The site posed a problem of mixed chemistry: a binder had to cover a strand and a neighboring helix, where nonpolar side chains lay among amides and hydroxyls, while also meeting a polar loop bearing a glutamate. The target was a bacterial RidA family protein, and the starting design was a helical minibinder of 65 residues. All structures and binding outcomes were computational predictions, not measurements.

Target sequence: MKVLPYSPYILKGNILFISGQLGINENNEIVSDDATEQFKQALKNLNNILLSTGFSKEDIVKTTIFITDESYFSQINEEFSKFFDNHKPTRTTIIVKALPKSAKVEIEAIAIK

Starting binder sequence: SEEDKEELSDQIMQLKFLYHPIEQGGDSEIAKKQLDKLKVGYDKFDNPKYKKLYDEVVKLYEERQ

Predicted complex (target, then binder):
Amino acid sequence: MKVLPYSPYILKGNILFISGQLGINENNEIVSDDATEQFKQALKNLNNILLSTGFSKEDIVKTTIFITDESYFSQINEEFSKFFDNHKPTRTTIIVKALPKSAKVEIEAIAIK
Amino acid sequence: SEEDKEELSDQIMQLKFLYHPIEQGGDSEIAKKQLDKLKVGYDKFDNPKYKKLYDEVVKLYEERQ
Repeated sequence: MKVLPYSPYILKGNILFISGQLGINENNEIVSDDATEQFKQALKNLNNILLSTGFSKEDIVKTTIFITDESYFSQINEEFSKFFDNHKPTRTTIIVKALPKSAKVEIEAIAIK
Repeated sequence: SEEDKEELSDQIMQLKFLYHPIEQGGDSEIAKKQLDKLKVGYDKFDNPKYKKLYDEVVKLYEERQ
């Protein structure tokens, strides 16, 4: 398998740095043209990294969300709230011109145990 | 079922996320624990793609010990 020039995450001591997650499936394909469906998948991908590293959603302390259109904001908030439930990590939301693979949303995170 | 397809997709992703830290010499205790959990999917899904990926990750894990 070809090594990419970046890691999907790095665990340094008790701090987990998680690369930006797109709404891609196991075949590396964007799952939908719909921003909400992309965000739901990006959150699943984030959660799968947590599971693979022995972390949980409650360990996430910082998130950064990139969206390509302000109109996605309320749907993003709804899904974010569902995913984290009673946990409320810090968050920055940025509206950007474009994302890789023509994605509409991306999320990165930092977790600490 | 739709639930089974989502579970399979998620577990394929978990295997893929294990590949990188195992290759880079990451925490072998966490990797072993996750591989043991994901072994259930090997038999449950009876899926050639899953089995191939699982076997590749296990082989890499063993090579890094």

The first trial made the substitution Pro21→Phe in the binder's first helix, where proline had rested against target Tyr9. Predicted affinity rose sharply, and the variant became the current lead. Phe21 packed against target Leu11 and Thr53 and made a backbone hydrogen bond with Tyr9, which also gained contacts from binder Phe17 and His20. The ring probably covered nonpolar surface beyond proline's reach, and removing proline may have regularized the helix.

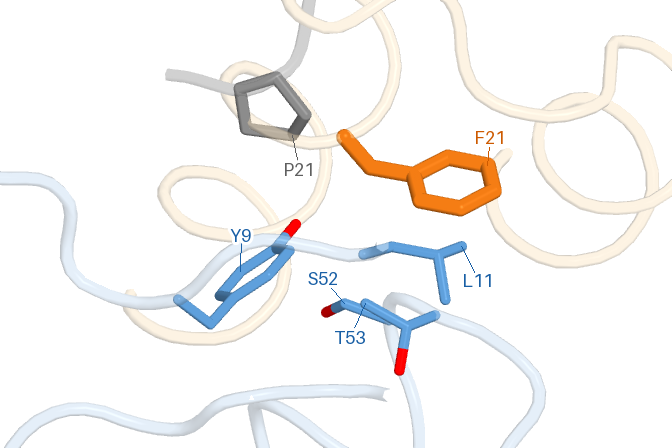
Pro21→Phe, with the old side chain in gray, the new one in orange, and target Tyr9, Leu11, Ser52 and Thr53 in blue. In every panel, a dashed line is a polar contact in that particular model; the discussion ignores those that don't recur across predictions.

Ser9→Tyr replaced a first-helix serine that hydrogen-bonded to target Glu26. Predicted affinity fell. The tyrosine merely leaned on Glu26, and binder Lys49 lost its hydrogen bond to target Asn27, suggesting that a small donor suited this loop better.

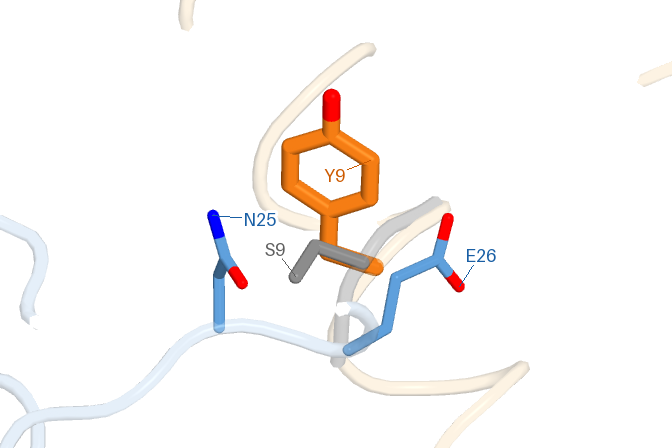
Ser9→Tyr beside target Asn25 and Glu26.

The third trial combined Met13→Phe, Lys16→Met, Ile30→Val and Lys49→Arg across all three helices. Met13 had touched target Glu26 and Asn48, Ile30 had grazed Thr53 and Gly54, and the lysines had bonded to the Glu26 backbone and Asn27, respectively. Predicted affinity rose, and all four were carried forward. Phe13 additionally reached target Asn25 and Asn45, and Arg49 took on both lysines' hydrogen bonds, while Met16 made no lasting contact and Val30 remained peripheral. No single substitution could be credited.

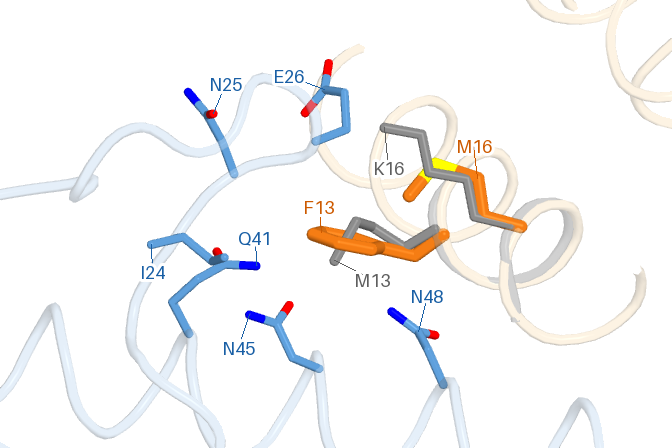
Met13→Phe and Lys16→Met near target Asn25, Glu26, Asn45 and Asn48.

Next came Phe13→Gln, Phe17→Glu, Phe21→Tyr and Gln24→Tyr. Between the other two rings, Phe17 had lain against target Pro8, Tyr9, Asn48 and Ile49, while Gln24 had bonded to the target's Leu11 backbone. Predicted affinity fell steeply, and the binder could not be placed reliably. A charge in Phe17's largely nonpolar surroundings was a plausible contributor.

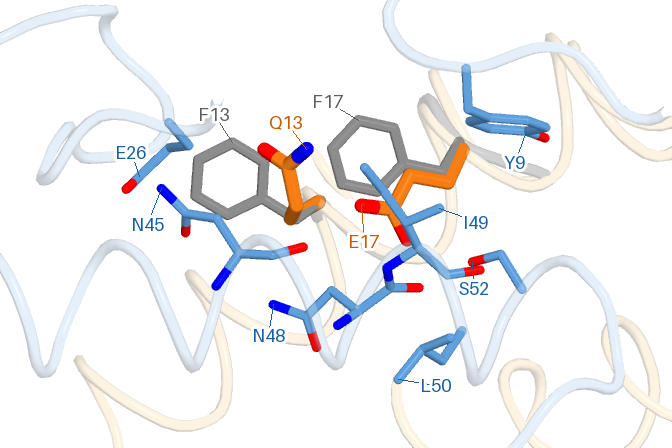
Phe13→Gln and Phe17→Glu, laid onto the earlier design's pose, with target Tyr9, Glu26, Asn48 and Ile49.

Phe13→Met alone removed the ring spanning target Asn25, Glu26, Asn45 and Asn48. Predicted affinity was essentially unchanged, and the current lead stood. Methionine kept all these contacts except Asn48, so aromaticity appeared dispensable here.

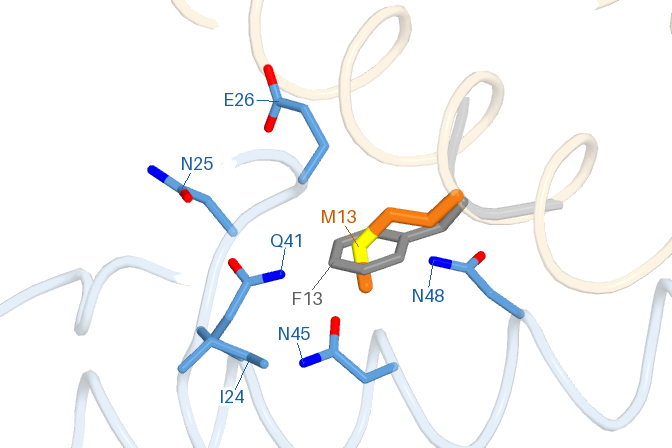
Phe13→Met among target Asn25, Glu26, Asn45 and Asn48.

The sixth trial joined three reversions, Phe13→Met, Met16→Lys and Arg49→Lys, to Gln34→Asn in the second helix, where glutamine had bonded to the target's Leu51 backbone and touched Ser52. Predicted affinity held about level, and the variant was not adopted. Asn34 preserved both contacts, the lysines recovered their original bonds, and Met13 touched only target Glu26. The source of the third trial's gain remained unresolved.

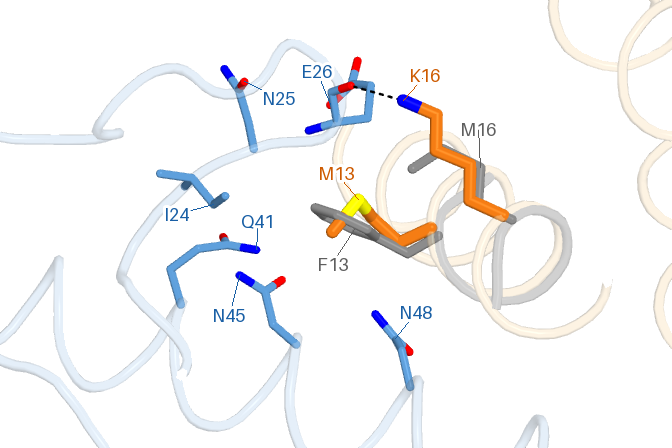
Phe13→Met and Met16→Lys near target Asn25, Glu26 and Asn48.

Gln14→Leu, Phe17→Leu, His20→Val and Phe21→Leu put aliphatic groups along the first helix. Beside the two phenylalanines, Gln14 had hydrogen-bonded to target Asn48, and His20 to the Tyr9 backbone. A large fall in predicted affinity followed. Both bonds vanished and Leu21 missed target Leu11 and Thr53, although Leu17 kept its predecessor's partners. Hydrophobicity alone apparently could not replace reach and hydrogen bonding.

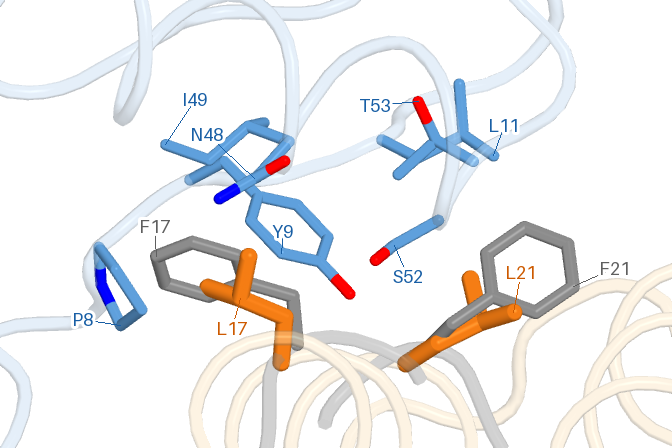
Phe17→Leu and Phe21→Leu with target Pro8, Tyr9, Leu11, Ile49 and Thr53.

Val30→Ala shortened a second-helix residue that only brushed target Thr53 and Gly54. Predicted affinity fell. Alanine made no persistent contact, but so small a loss hardly explained the result.

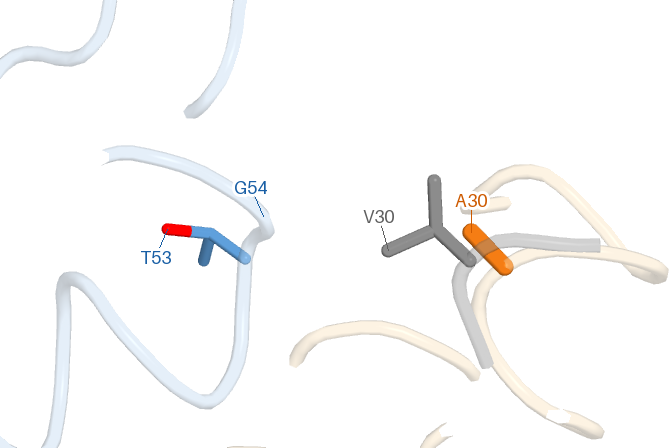
Val30→Ala beside target Thr53 and Gly54.

Ile12→Trp enlarged a first-helix side chain resting on target Glu26. Here too predicted affinity fell. Tryptophan touched the same residue and gained no others, so the contacts left the cause unclear.

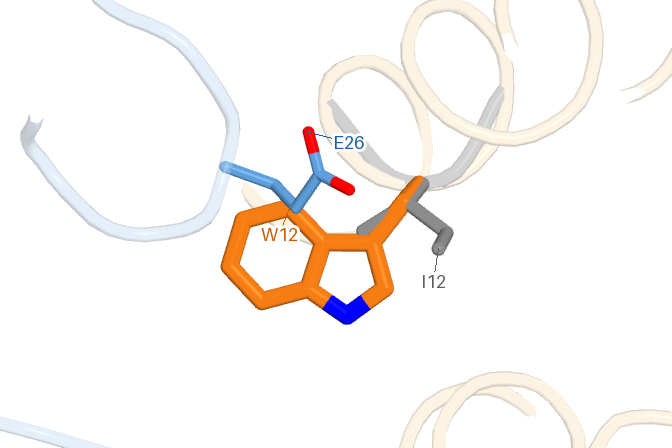
Ile12→Trp next to target Glu26.

The tenth trial introduced Gln14→Met, Phe17→Lys, Phe21→His and Arg49→Ser. The first three positions had engaged the target's helix and strand, and arginine its loop. Predicted affinity fell heavily, with no dependable binding geometry. Burying lysine may have been costly, though the other substitutions could share the blame.

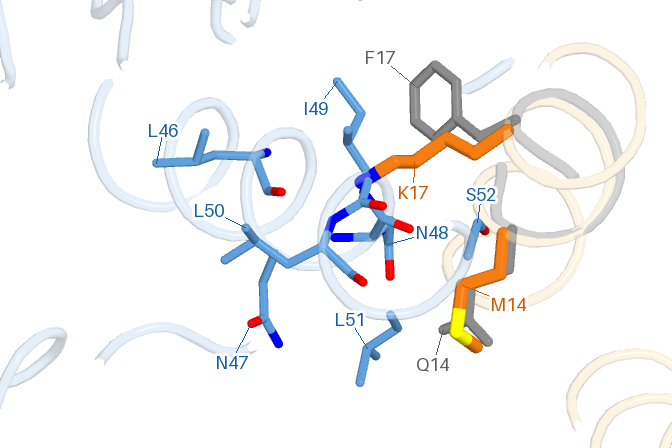
Phe17→Lys and Gln14→Met, superposed on the earlier design's pose, with target Asn48, Ile49, Leu51 and Ser52.

Gln34→Arg changed the residue bonded to the target's Leu51 backbone and lying against Ser52. Predicted affinity rose, making this variant the current lead. Arginine kept the bond but packed against Leu51 instead, and binder Arg49 gained packing with target Glu26. The longer chain probably let it cover the leucine while still donating to a backbone carbonyl.

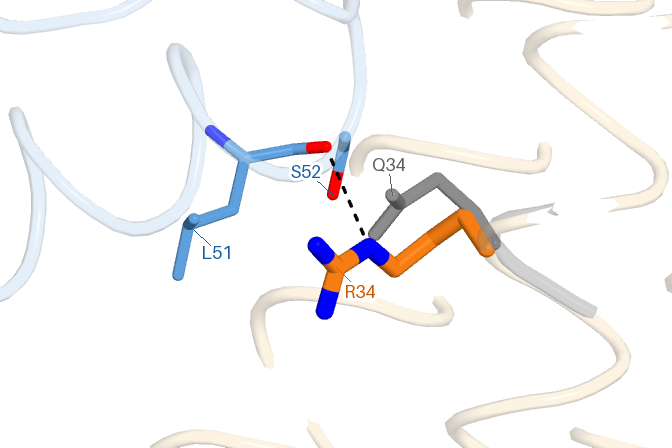
Gln34→Arg beside target Leu51 and Ser52.

Leu18→Trp, Gln24→Asp, Arg34→Lys and Arg49→Asp were then tested together. Leu18 had scarcely reached target Ser52, whereas the others had bonded to the target backbone at Leu11, Leu51 and Glu26, respectively. Predicted affinity fell sharply, and no reliable complex emerged. Aspartate cannot donate to carbonyls and, at position 49, might have repelled target Glu26.

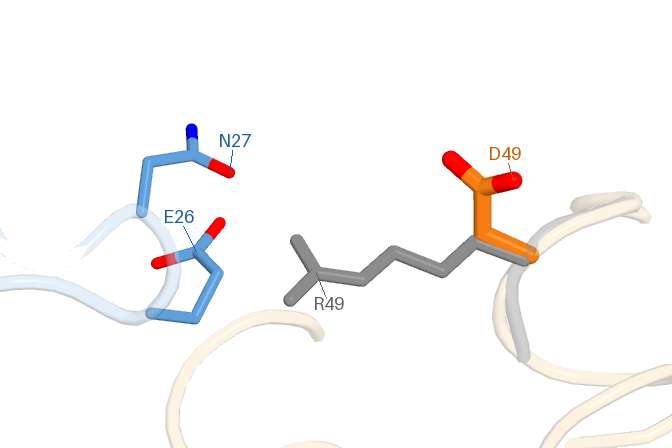
Arg49→Asp, laid onto the earlier design's pose, with target Glu26 and Asn27.

The thirteenth trial comprised Ser9→Tyr, Tyr19→Ala, Phe21→Tyr and Arg34→Met, at positions whose target partners included Glu26, Met1, Leu11 and Leu51, respectively. The fall in predicted affinity was large. Positions 9 and 34 lost their hydrogen bonds, Ala19 left target Met1, and Tyr21 no longer touched Leu11. These losses may have accumulated.

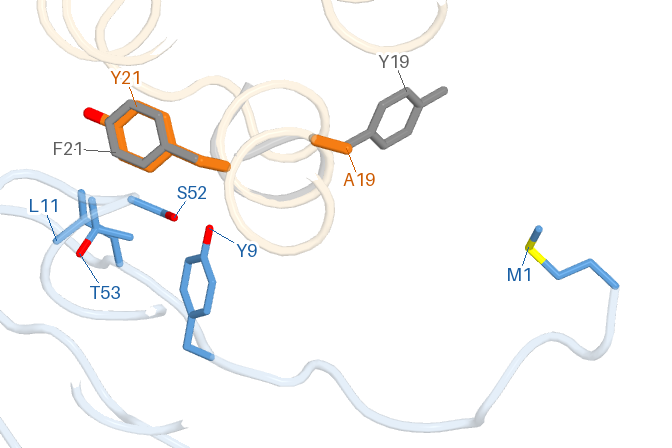
Phe21→Tyr and Tyr19→Ala with target Met1, Tyr9, Leu11 and Thr53.

Phe17→Glu, on its own, replaced the ring seated among target Pro8, Tyr9, Asn48 and Ile49. Predicted affinity fell steeply, leaving the binder's placement uncertain. The likely cause was lost packing together with the cost of stripping water from a carboxylate that had no compensating charge.

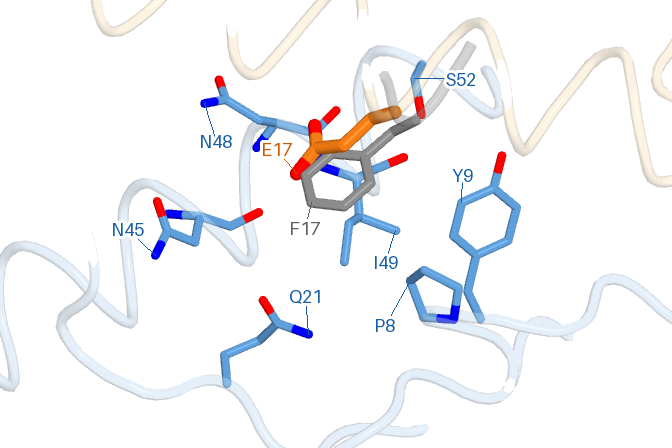
Phe17→Glu among target Pro8, Tyr9, Asn48 and Ile49.

Ser9→Lys, Phe13→Gln, Tyr19→Ala and Gln24→Met altered residues that had met target Glu26, Asn45, Met1 and Leu11, among others. Predicted affinity fell far below that of the current lead. Gln13 formed hydrogen bonds to target Asn45 and Asn48, but binder positions 9 and 24 lost theirs, and the Met1 contact disappeared. Binder Asp10 also released target Lys44 and Asn48, so the new bonds seemingly did not repay the losses.

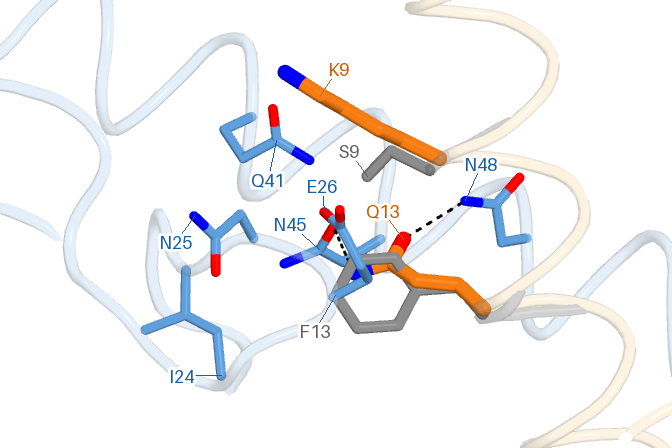
Phe13→Gln and Ser9→Lys near target Glu26, Asn45 and Asn48.

Another trial combined Ser9→Gln, Phe17→Val, His20→Tyr and Phe21→His. Serine had bonded to target Glu26, and the three ring-bearing residues had lined the strand around target Tyr9. Again predicted affinity fell greatly. Tyr20 added a bond to target Ser7, but Gln9 lost the Glu26 bond, Val17 missed Pro8 and Asn48, and His21 missed Leu11 and Thr53. Reduced nonpolar coverage probably contributed.

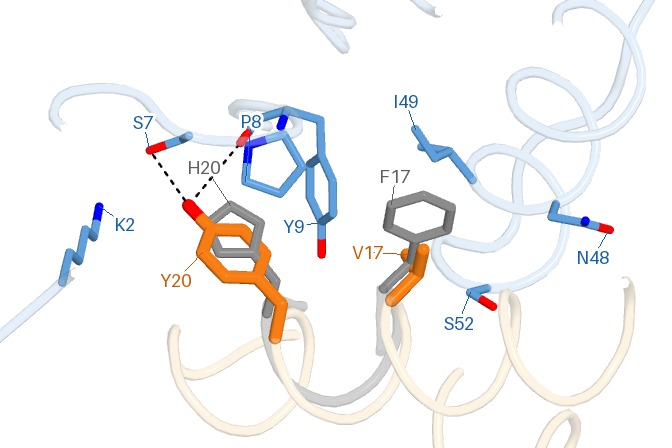
Phe17→Val and His20→Tyr with target Ser7, Pro8, Tyr9 and Ile49.

Ile12→Met, Phe17→Tyr, Tyr19→Asp and Arg49→Tyr changed the central ring, the partner of target Met1, and two residues touching target Glu26. Predicted affinity fell. Tyr17 retained the phenylalanine's contacts while the other three positions disengaged, which suggested, without proving, that the cost lay at the periphery.

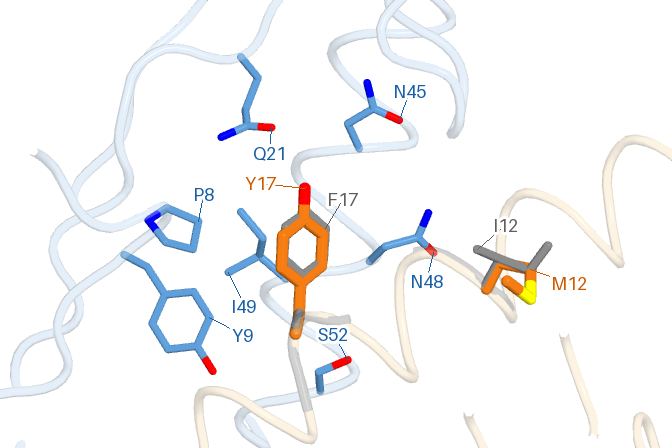
Phe17→Tyr and Ile12→Met with target Pro8, Tyr9, Asn48 and Ile49.

The best design overall came from the eleventh trial. It carried Met13→Phe, Lys16→Met, Pro21→Phe, Ile30→Val, Gln34→Arg and Lys49→Arg, and had a confidently modelled interface and a predicted affinity far above that of the start.

Final binder sequence: SEEDKEELSDQIFQLMFLYHFIEQGGDSEVAKKRLDKLKVGYDKFDNPRYKKLYDEVVKLYEERQ

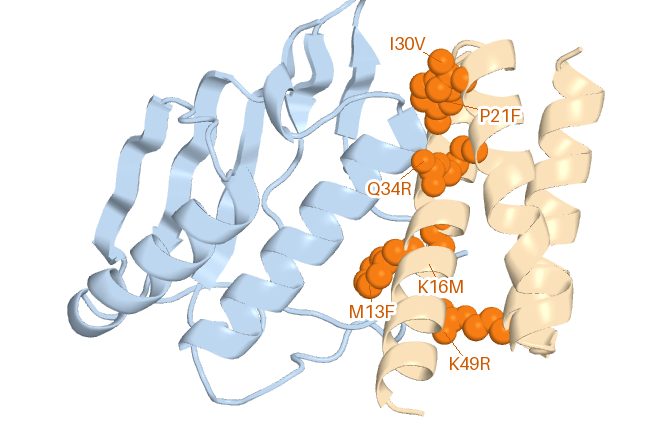
The final complex, with the target in pale blue, the binder in pale orange, and side chains that differ from the start as orange spheres.

The predictions favored a binder with two large nonpolar rings on its first helix: Phe17 against target Pro8, Tyr9 and Ile49, and Phe21 against Leu11 and Thr53. Position 13 accepted either phenylalanine or methionine. Around this core, the favored design kept hydrogen bonds from binder Ser9 to target Glu26, from Asp10 and Gln14 to target Asn48, and from His20 and Gln24 to the target strand's backbone, although most were not tested singly. Long donors suited the flanks, with arginine at position 34 beside target Leu51 and arginine or lysine at position 49 beside the acidic loop. The predictions disfavored tyrosine at binder position 9, tryptophan at 12, alanine at 30, combinations that stripped away several hydrogen bonds and, most clearly, a charged side chain at position 17.